Client: The target is a bacterial rhodanese domain-containing protein: MKNSIRALLSIAIAAVAVSACNQQSLVSPHPAITNISVADAYKLYNENLTNMSFIVLDVRKPDEFSGGHITGAVNLNYQDPLFQQNAAALDKSKVYLVYCKAGTRSAKASEAMANMGFKKIYNMTGGFDSWSASGYPSEK

The starting nanobody is: QVQLVETGGGLVQPGGSLRLSCTASGFTFSGYIMTWYRQAPGKQRELVAVIYGYNGSTNYTDSVRGRFTISRDNTKNMVYLQMNSLKPEDTAVYYCNVIGNSSWGQGTQVTVSS

This is the structural model for those sequences.
Amino acid sequence: MKNSIRALLSIAIAAVAVSACNQQSLVSPHPAITNISVADAYKLYNENLTNMSFIVLDVRKPDEFSGGHITGAVNLNYQDPLFQQNAAALDKSKVYLVYCKAGTRSAKASEAMANMGFKKIYNMTGGFDSWSASGYPSEK
Amino acid sequence: QVQLVETGGGLVQPGGSLRLSCTASGFTFSGYIMTWYRQAPGKQRELVAVIYGYNGSTNYTDSVRGRFTISRDNTKNMVYLQMNSLKPEDTAVYYCNVIGNSSWGQGTQVTVSS
Repeated sequence: MKNSIRALLSIAIAAVAVSACNQQSLVSPHPAITNISVADAYKLYNENLTNMSFIVLDVRKPDEFSGGHITGAVNLNYQDPLFQQNAAALDKSKVYLVYCKAGTRSAKASEAMANMGFKKIYNMTGGFDSWSASGYPSEK
Repeated sequence: QVQLVETGGGLVQPGGSLRLSCTASGFTFSGYIMTWYRQAPGKQRELVAVIYGYNGSTNYTDSVRGRFTISRDNTKNMVYLQMNSLKPEDTAVYYCNVIGNSSWGQGTQVTVSS
């Protein structure tokens, strides 16, 4: 049920010592990040079609992006060694819907962006694979 | 291969205006985040403005906010920087680029001097 009573945590988190890494692995995702399903992302997308402060960010490689992407998305390749420098040029106060092919790169990109001070990030789980399989708007 | 071409620089008095243009061959801007940078003599290249996509939102470094406007025309594959109320500290070579691209064009010189 709830183990949070260990809230005992001060202690020693015994554990702590045990390992700060272990503690971190039990912590919820960064508060700036909300993981959402493709269906909920589509709802959010439609609510923000004219919102200039809402950005759909495709973190796949350029060749994946040019092969098809969410209508209106912009590309910022997470696997570029300069990803952090590139993301630092973005307005951190805007809302980002972040996706990749299937969710793994976008989860990592979302964590990197949150750690850089981005205020609100929606990580779309299921990625473009699920978006396109659902027949949602795509372009090349 | 991507070749970026910046034009529109020149000599202008303080308070004046210039409009810079950016185009590229072999590359279509519309799905990419485009930027303007500048480099003053003896300084490192610094970010000036960002535009996020087609009709996209923008971001600016504080020293130019309210004076410079980045825009794009995806049908012409062009990005622009309208520079108003120019100051001597805006003197620099101006470069456009796709965010994340390590190849740079020749840039265009802007000189603000009385």

Consultant: All the structures and binding effects here are computed rather than measured, so they may be mistaken.

Client: Numbering each chain sequentially, what does S30K do? The binder's Ser30, in CDR1, has no steady target contact.

Consultant: It is predicted to bind better and becomes the working design. Lys30 forms a salt bridge with the target's Glu139, probably because it supplies the reach and charge that serine lacks.

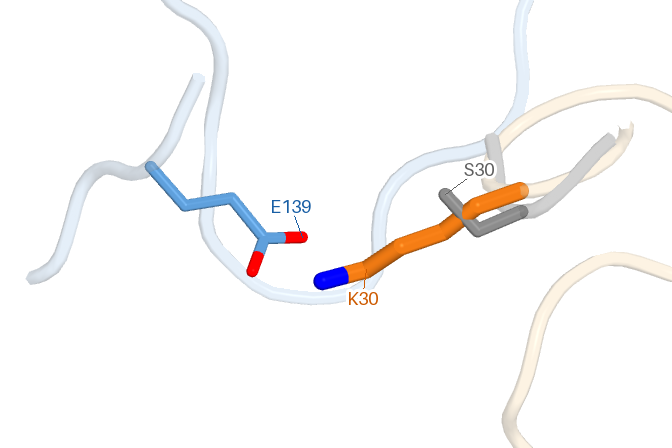
S30K beside the target's Glu139, with the old side chain gray, the new one orange and target residues blue. In every panel, a dashed line is a polar contact in that particular model; a bond that most other predictions lack is treated as absent in the text.

Client: What about Y54R/S57A in CDR2? Tyr54 rests on the target's Gly72, while Ser57 hydrogen-bonds to the backbone of its Met52.

Consultant: The pair ranks higher and is carried forward. Arg54 also forms a salt bridge with Glu139, and Ala57 only grazes the target's Met52, Ile55 and Lys94. The added charge may help, but neither mutation can be credited alone.

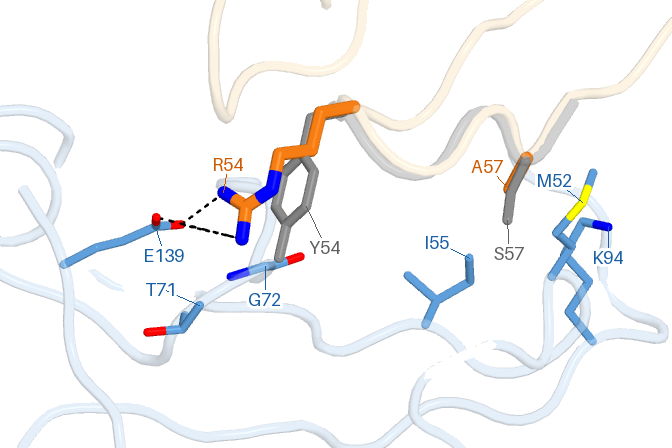
Y54R/S57A with the target's Met52, Ile55, Gly72, Lys94 and Glu139.

Client: And Y52W? This CDR2 tyrosine lies against the target's Ile55, Leu90, Lys94 and Tyr96, hydrogen-bonding to Tyr96 and the Asp91 backbone.

Consultant: That is a large predicted loss, with no reliable binding pose. Tryptophan is bulkier and lacks the hydroxyl, so it probably cannot reproduce tyrosine's fit.

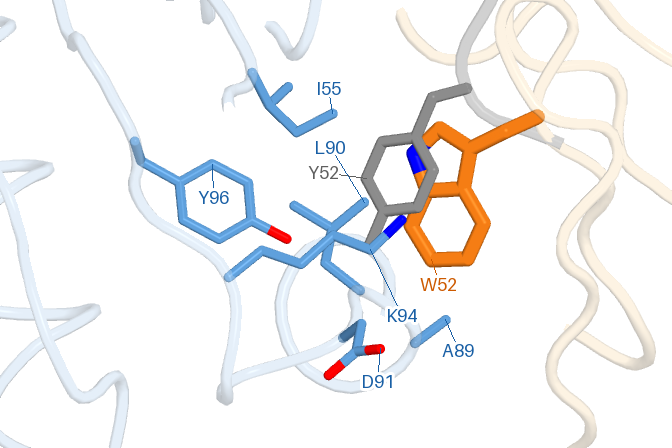
Y52W with the target's Ile55, Leu90, Asp91, Lys94 and Tyr96.

Client: How does N55F/I99F fare? Asn55 in CDR2 brushes the target's Met52 and Phe54, and Ile99 in CDR3 sits against its Leu76 and Asn86.

Consultant: It ranks far lower, and its placement is uncertain. Either ring might be hard to accommodate, but this design cannot separate them.

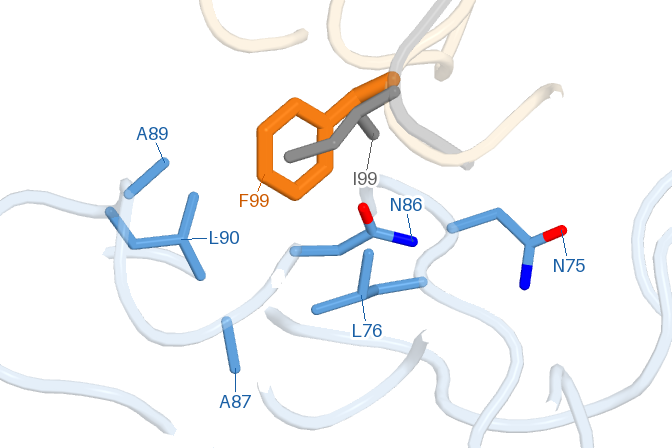
I99F, from N55F/I99F, with the target's Leu76, Asn86, Ala89 and Leu90.

Client: What happens with I33T? Ile33, in CDR1, touches the target's Val74 and Leu90.

Consultant: The design is predicted to bind much worse and has no dependable pose. A smaller, polar threonine likely covers those hydrophobic residues poorly.

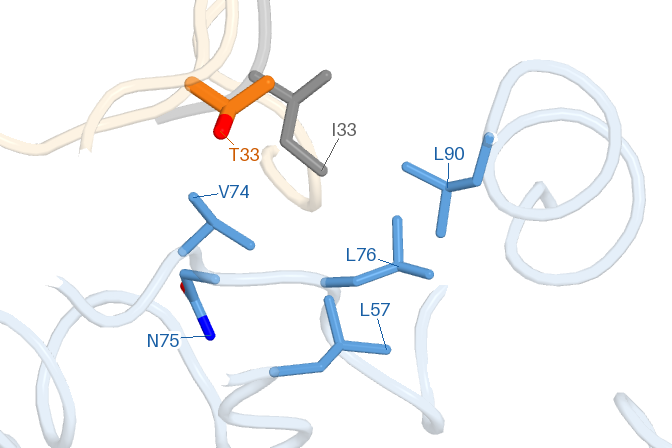
I33T with the target's Leu57, Val74, Leu76 and Leu90.

Client: And Y52R/I99P? That replaces the tyrosine hydrogen-bonded to the target's Asp91 and Tyr96, and the isoleucine against its Leu76 and Asn86.

Consultant: Together they are computed to be strongly unfavorable, leaving no trustworthy pose. Arginine puts charge among largely hydrophobic neighbors, and proline restricts the CDR3 backbone. Either could be responsible.

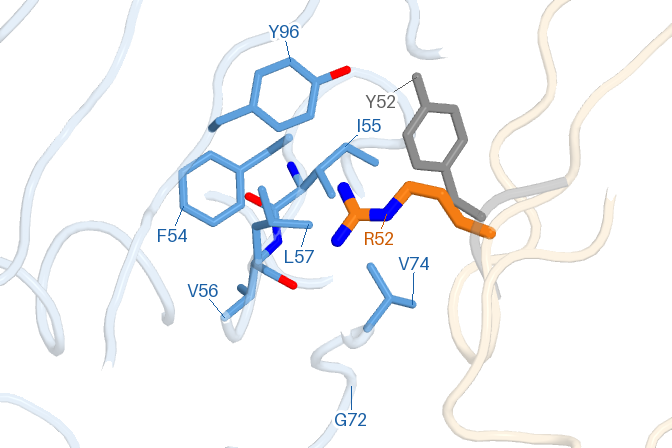
Y52R, from Y52R/I99P, laid onto the working design's pose near the target's Ile55, Val74 and Tyr96.

Client: What of R54K? Arg54 has the salt bridge to the target's Glu139.

Consultant: It ranks far lower, with no convincing placement. Charge alone seems insufficient here. Arginine's longer reach and its broad, hydrogen-bonding guanidinium group may matter.

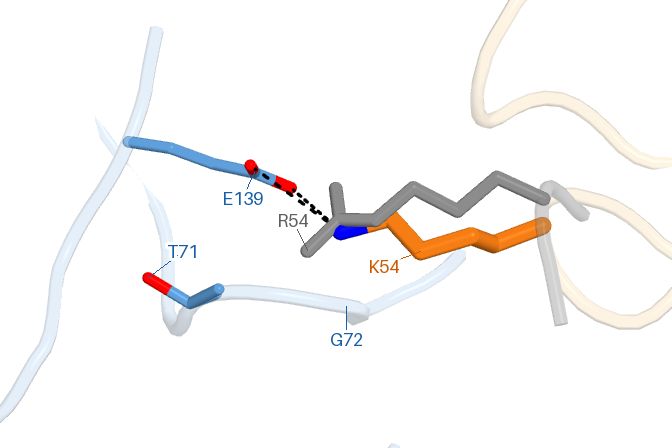
R54K with the target's Thr71, Gly72 and Glu139.

Client: How about N55P alone? Asn55 has only glancing contact with the target's Met52 and Phe54.

Consultant: This is a predicted gain and gives the new working design. Pro55 makes no steady contact, but Arg54 leaves Glu139, hydrogen-bonds to the backbone of the target's Leu49 and Asn51, and rests on Met52. The binder's Val50 loses contact with the target's Ala89. Proline may act indirectly by reshaping the loop.

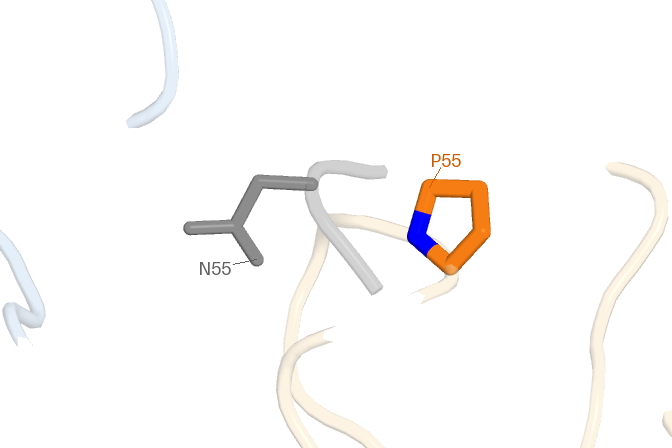
N55P, with the old binder laid onto the new pose and no target residue close enough to draw.

Client: And I99F by itself, replacing the isoleucine against the target's Leu76 and Asn86?

Consultant: It is predicted to be strongly deleterious. Phe99 keeps those contacts and adds Ala89 and Leu90. The binder's Asn59 gains a hydrogen bond to the Ala89 backbone, but its Thr58 loses a backbone hydrogen bond to the target's Lys94. The ring may nudge the binder out of position despite touching more.

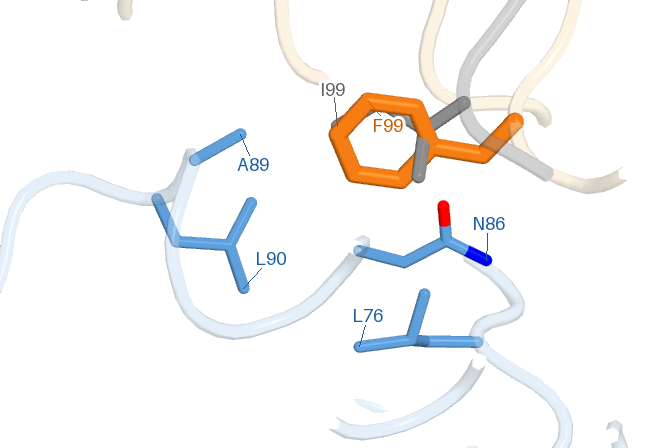
I99F with the target's Leu76, Asn86, Ala89 and Leu90.

Client: What does G31D do? Gly31, in CDR1, makes a backbone-to-backbone hydrogen bond with the target's Asn75.

Consultant: The design is predicted to bind worse. Asp31 touches the target's Phe65, and the binder's Val50 regains Ala89, but the Asn75 bond is gone. The new carboxylate also sits near Glu139, so repulsion probably adds to the cost.

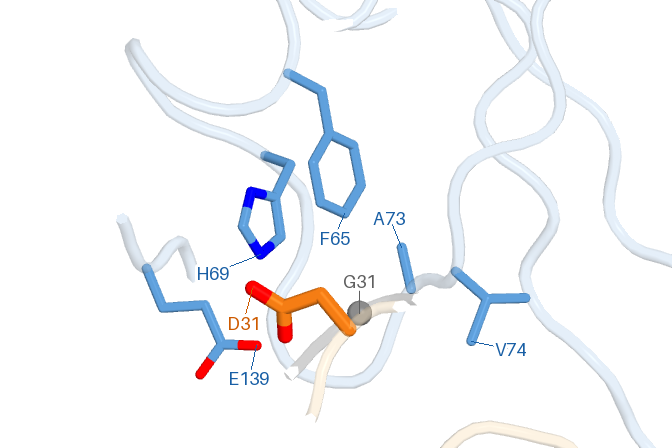
G31D with the target's Phe65, Val74 and Glu139.

Client: And I33M, at the isoleucine touching the target's Val74 and Leu90?

Consultant: A large loss is predicted. Met33 retains both contacts and reaches Leu76, while Thr58 loses its bond to Lys94. Taken with threonine, this suggests the site needs isoleucine's compact, branched shape as well as its hydrophobicity.

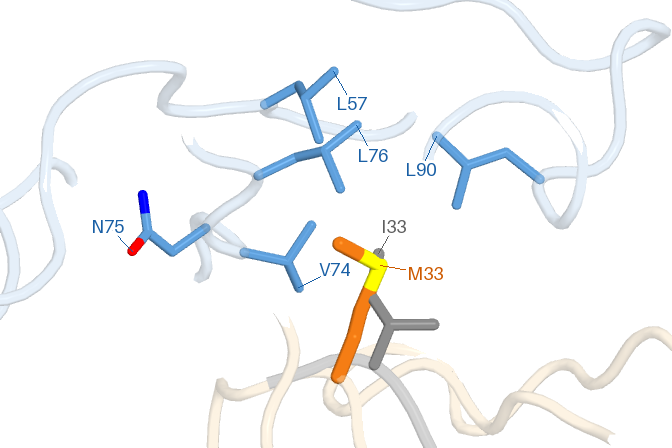
I33M with the target's Val74, Leu76 and Leu90.

Client: What about R54T? Arg54 now lies on the target's Met52 and hydrogen-bonds to the backbone of its Leu49, Asn51 and Phe54.

Consultant: It ranks lower. Thr54 has no steady contact, and the bond from Thr58 to Lys94 disappears, though Val50 regains Ala89. Threonine is probably too short to reach the backbone groups that arginine engages.

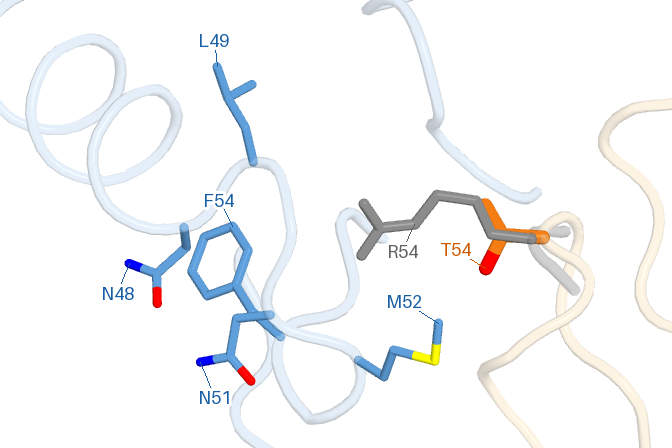
R54T with the target's Leu49, Asn51, Met52 and Phe54.

Client: How does I99T fare, at the isoleucine beside the target's Leu76 and Asn86?

Consultant: It is computed to be highly unfavorable. Thr99 touches the same residues, so the contacts do not explain the drop. It may bury less hydrophobic surface, with isoleucine fitting better than either a smaller polar group or a larger ring.

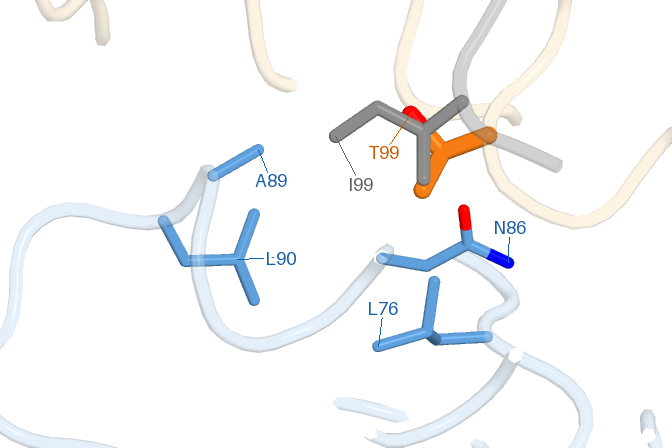
I99T with the target's Leu76, Asn86, Ala89 and Leu90.

Client: And Y32T? Tyr32, in CDR1, leans on the target's Asn75.

Consultant: That is predicted to be beneficial, and the working design takes it on. Thr32 only skims the target's Val74, so new contacts do not account for the gain. A smaller side chain may let the loop settle more easily.

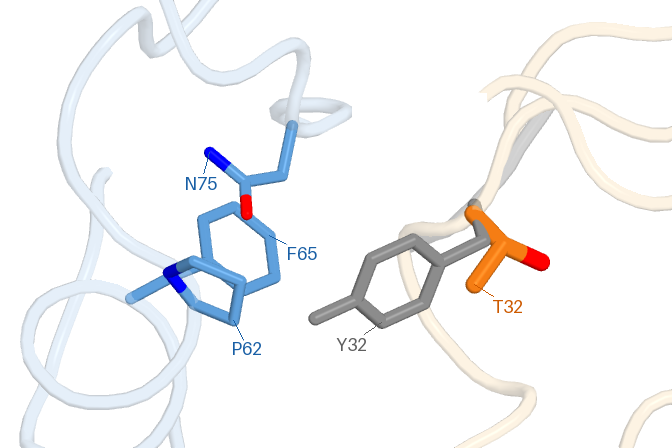
Y32T with the target's Pro62, Phe65 and Asn75.

Client: What about P55N/G100F? Pro55 has no steady contact, and Gly100, in CDR3, just grazes the target's Asp80 and Asn86.

Consultant: The pair ranks higher and becomes the working design. Asn55 brushes Met52, and Phe100 still only grazes Asp80 and Asn86. Elsewhere, Ile99 gains contact with Ala89 and Leu90, and Tyr52 with Tyr96, while Arg54 loses its bond to the target's Phe54. Closer packing by these neighbors may explain the gain, which cannot be assigned to either mutation.

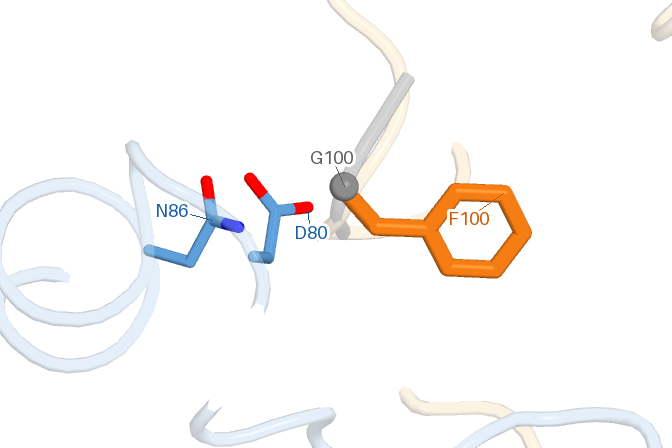
G100F, from P55N/G100F, with the target's Asp80 and Asn86.

Client: And G53R? Gly53, in CDR2, lightly touches the target's Val74.

Consultant: It is predicted to bind far worse, with no credible pose. There may be no room for a long side chain, or the loop may need glycine's flexibility.

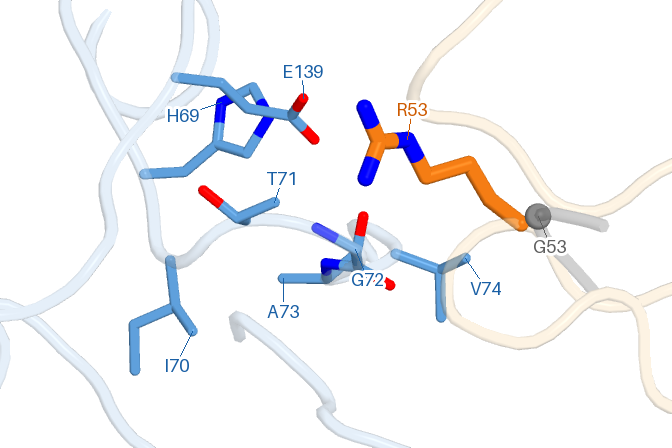
G53R laid onto the working design's pose near the target's Gly72, Val74 and Glu139.

Client: Which design is best overall?

Consultant: The one carrying S30K/Y32T/Y54R/S57A/G100F, with position 55 back to asparagine. It ranks far higher than the start, and its interface is predicted with confidence.

Its sequence is: QVQLVETGGGLVQPGGSLRLSCTASGFTFKGTIMTWYRQAPGKQRELVAVIYGRNGATNYTDSVRGRFTISRDNTKNMVYLQMNSLKPEDTAVYYCNVIFNSSWGQGTQVTVSS

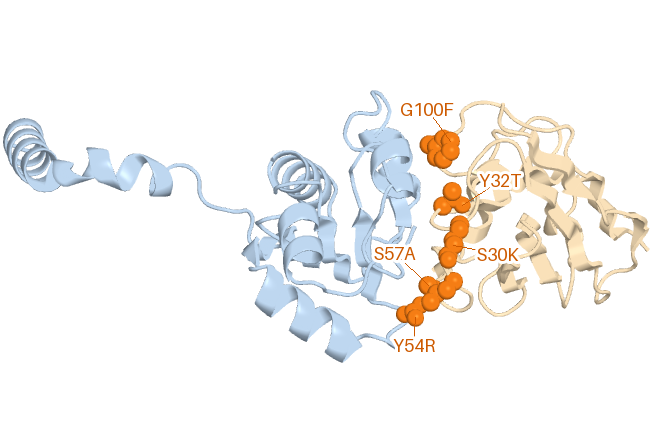
The final complex, with the target pale blue, the binder pale orange and side chains that differ from the start as orange spheres.

Client: What does this target want from a binder?

Consultant: The predictions favor a closely fitted hydrophobic center. That means isoleucine at binder position 33 against the target's Val74 and Leu90, and isoleucine at 99 against Leu76, Asn86, Ala89 and Leu90. Tyrosine at 52 both packs into the site and hydrogen-bonds to Tyr96 and the Asp91 backbone.

Around that center, they favor lysine at 30 for the target's Glu139, glycine at 31 for the Asn75 backbone, and arginine at 54 for the Leu49 backbone and Met52. Threonine is preferred to tyrosine at 32. The binder's Leu47, Thr58 and Asn59 add contacts with Ala89, Lys94 and Asp91, respectively.

The predictions argue against changing the size or polarity of positions 33, 52 and 99, even when that adds contacts. They also disfavor negative charge at 31 near Glu139, a long side chain at 53, and lysine or threonine in place of Arg54.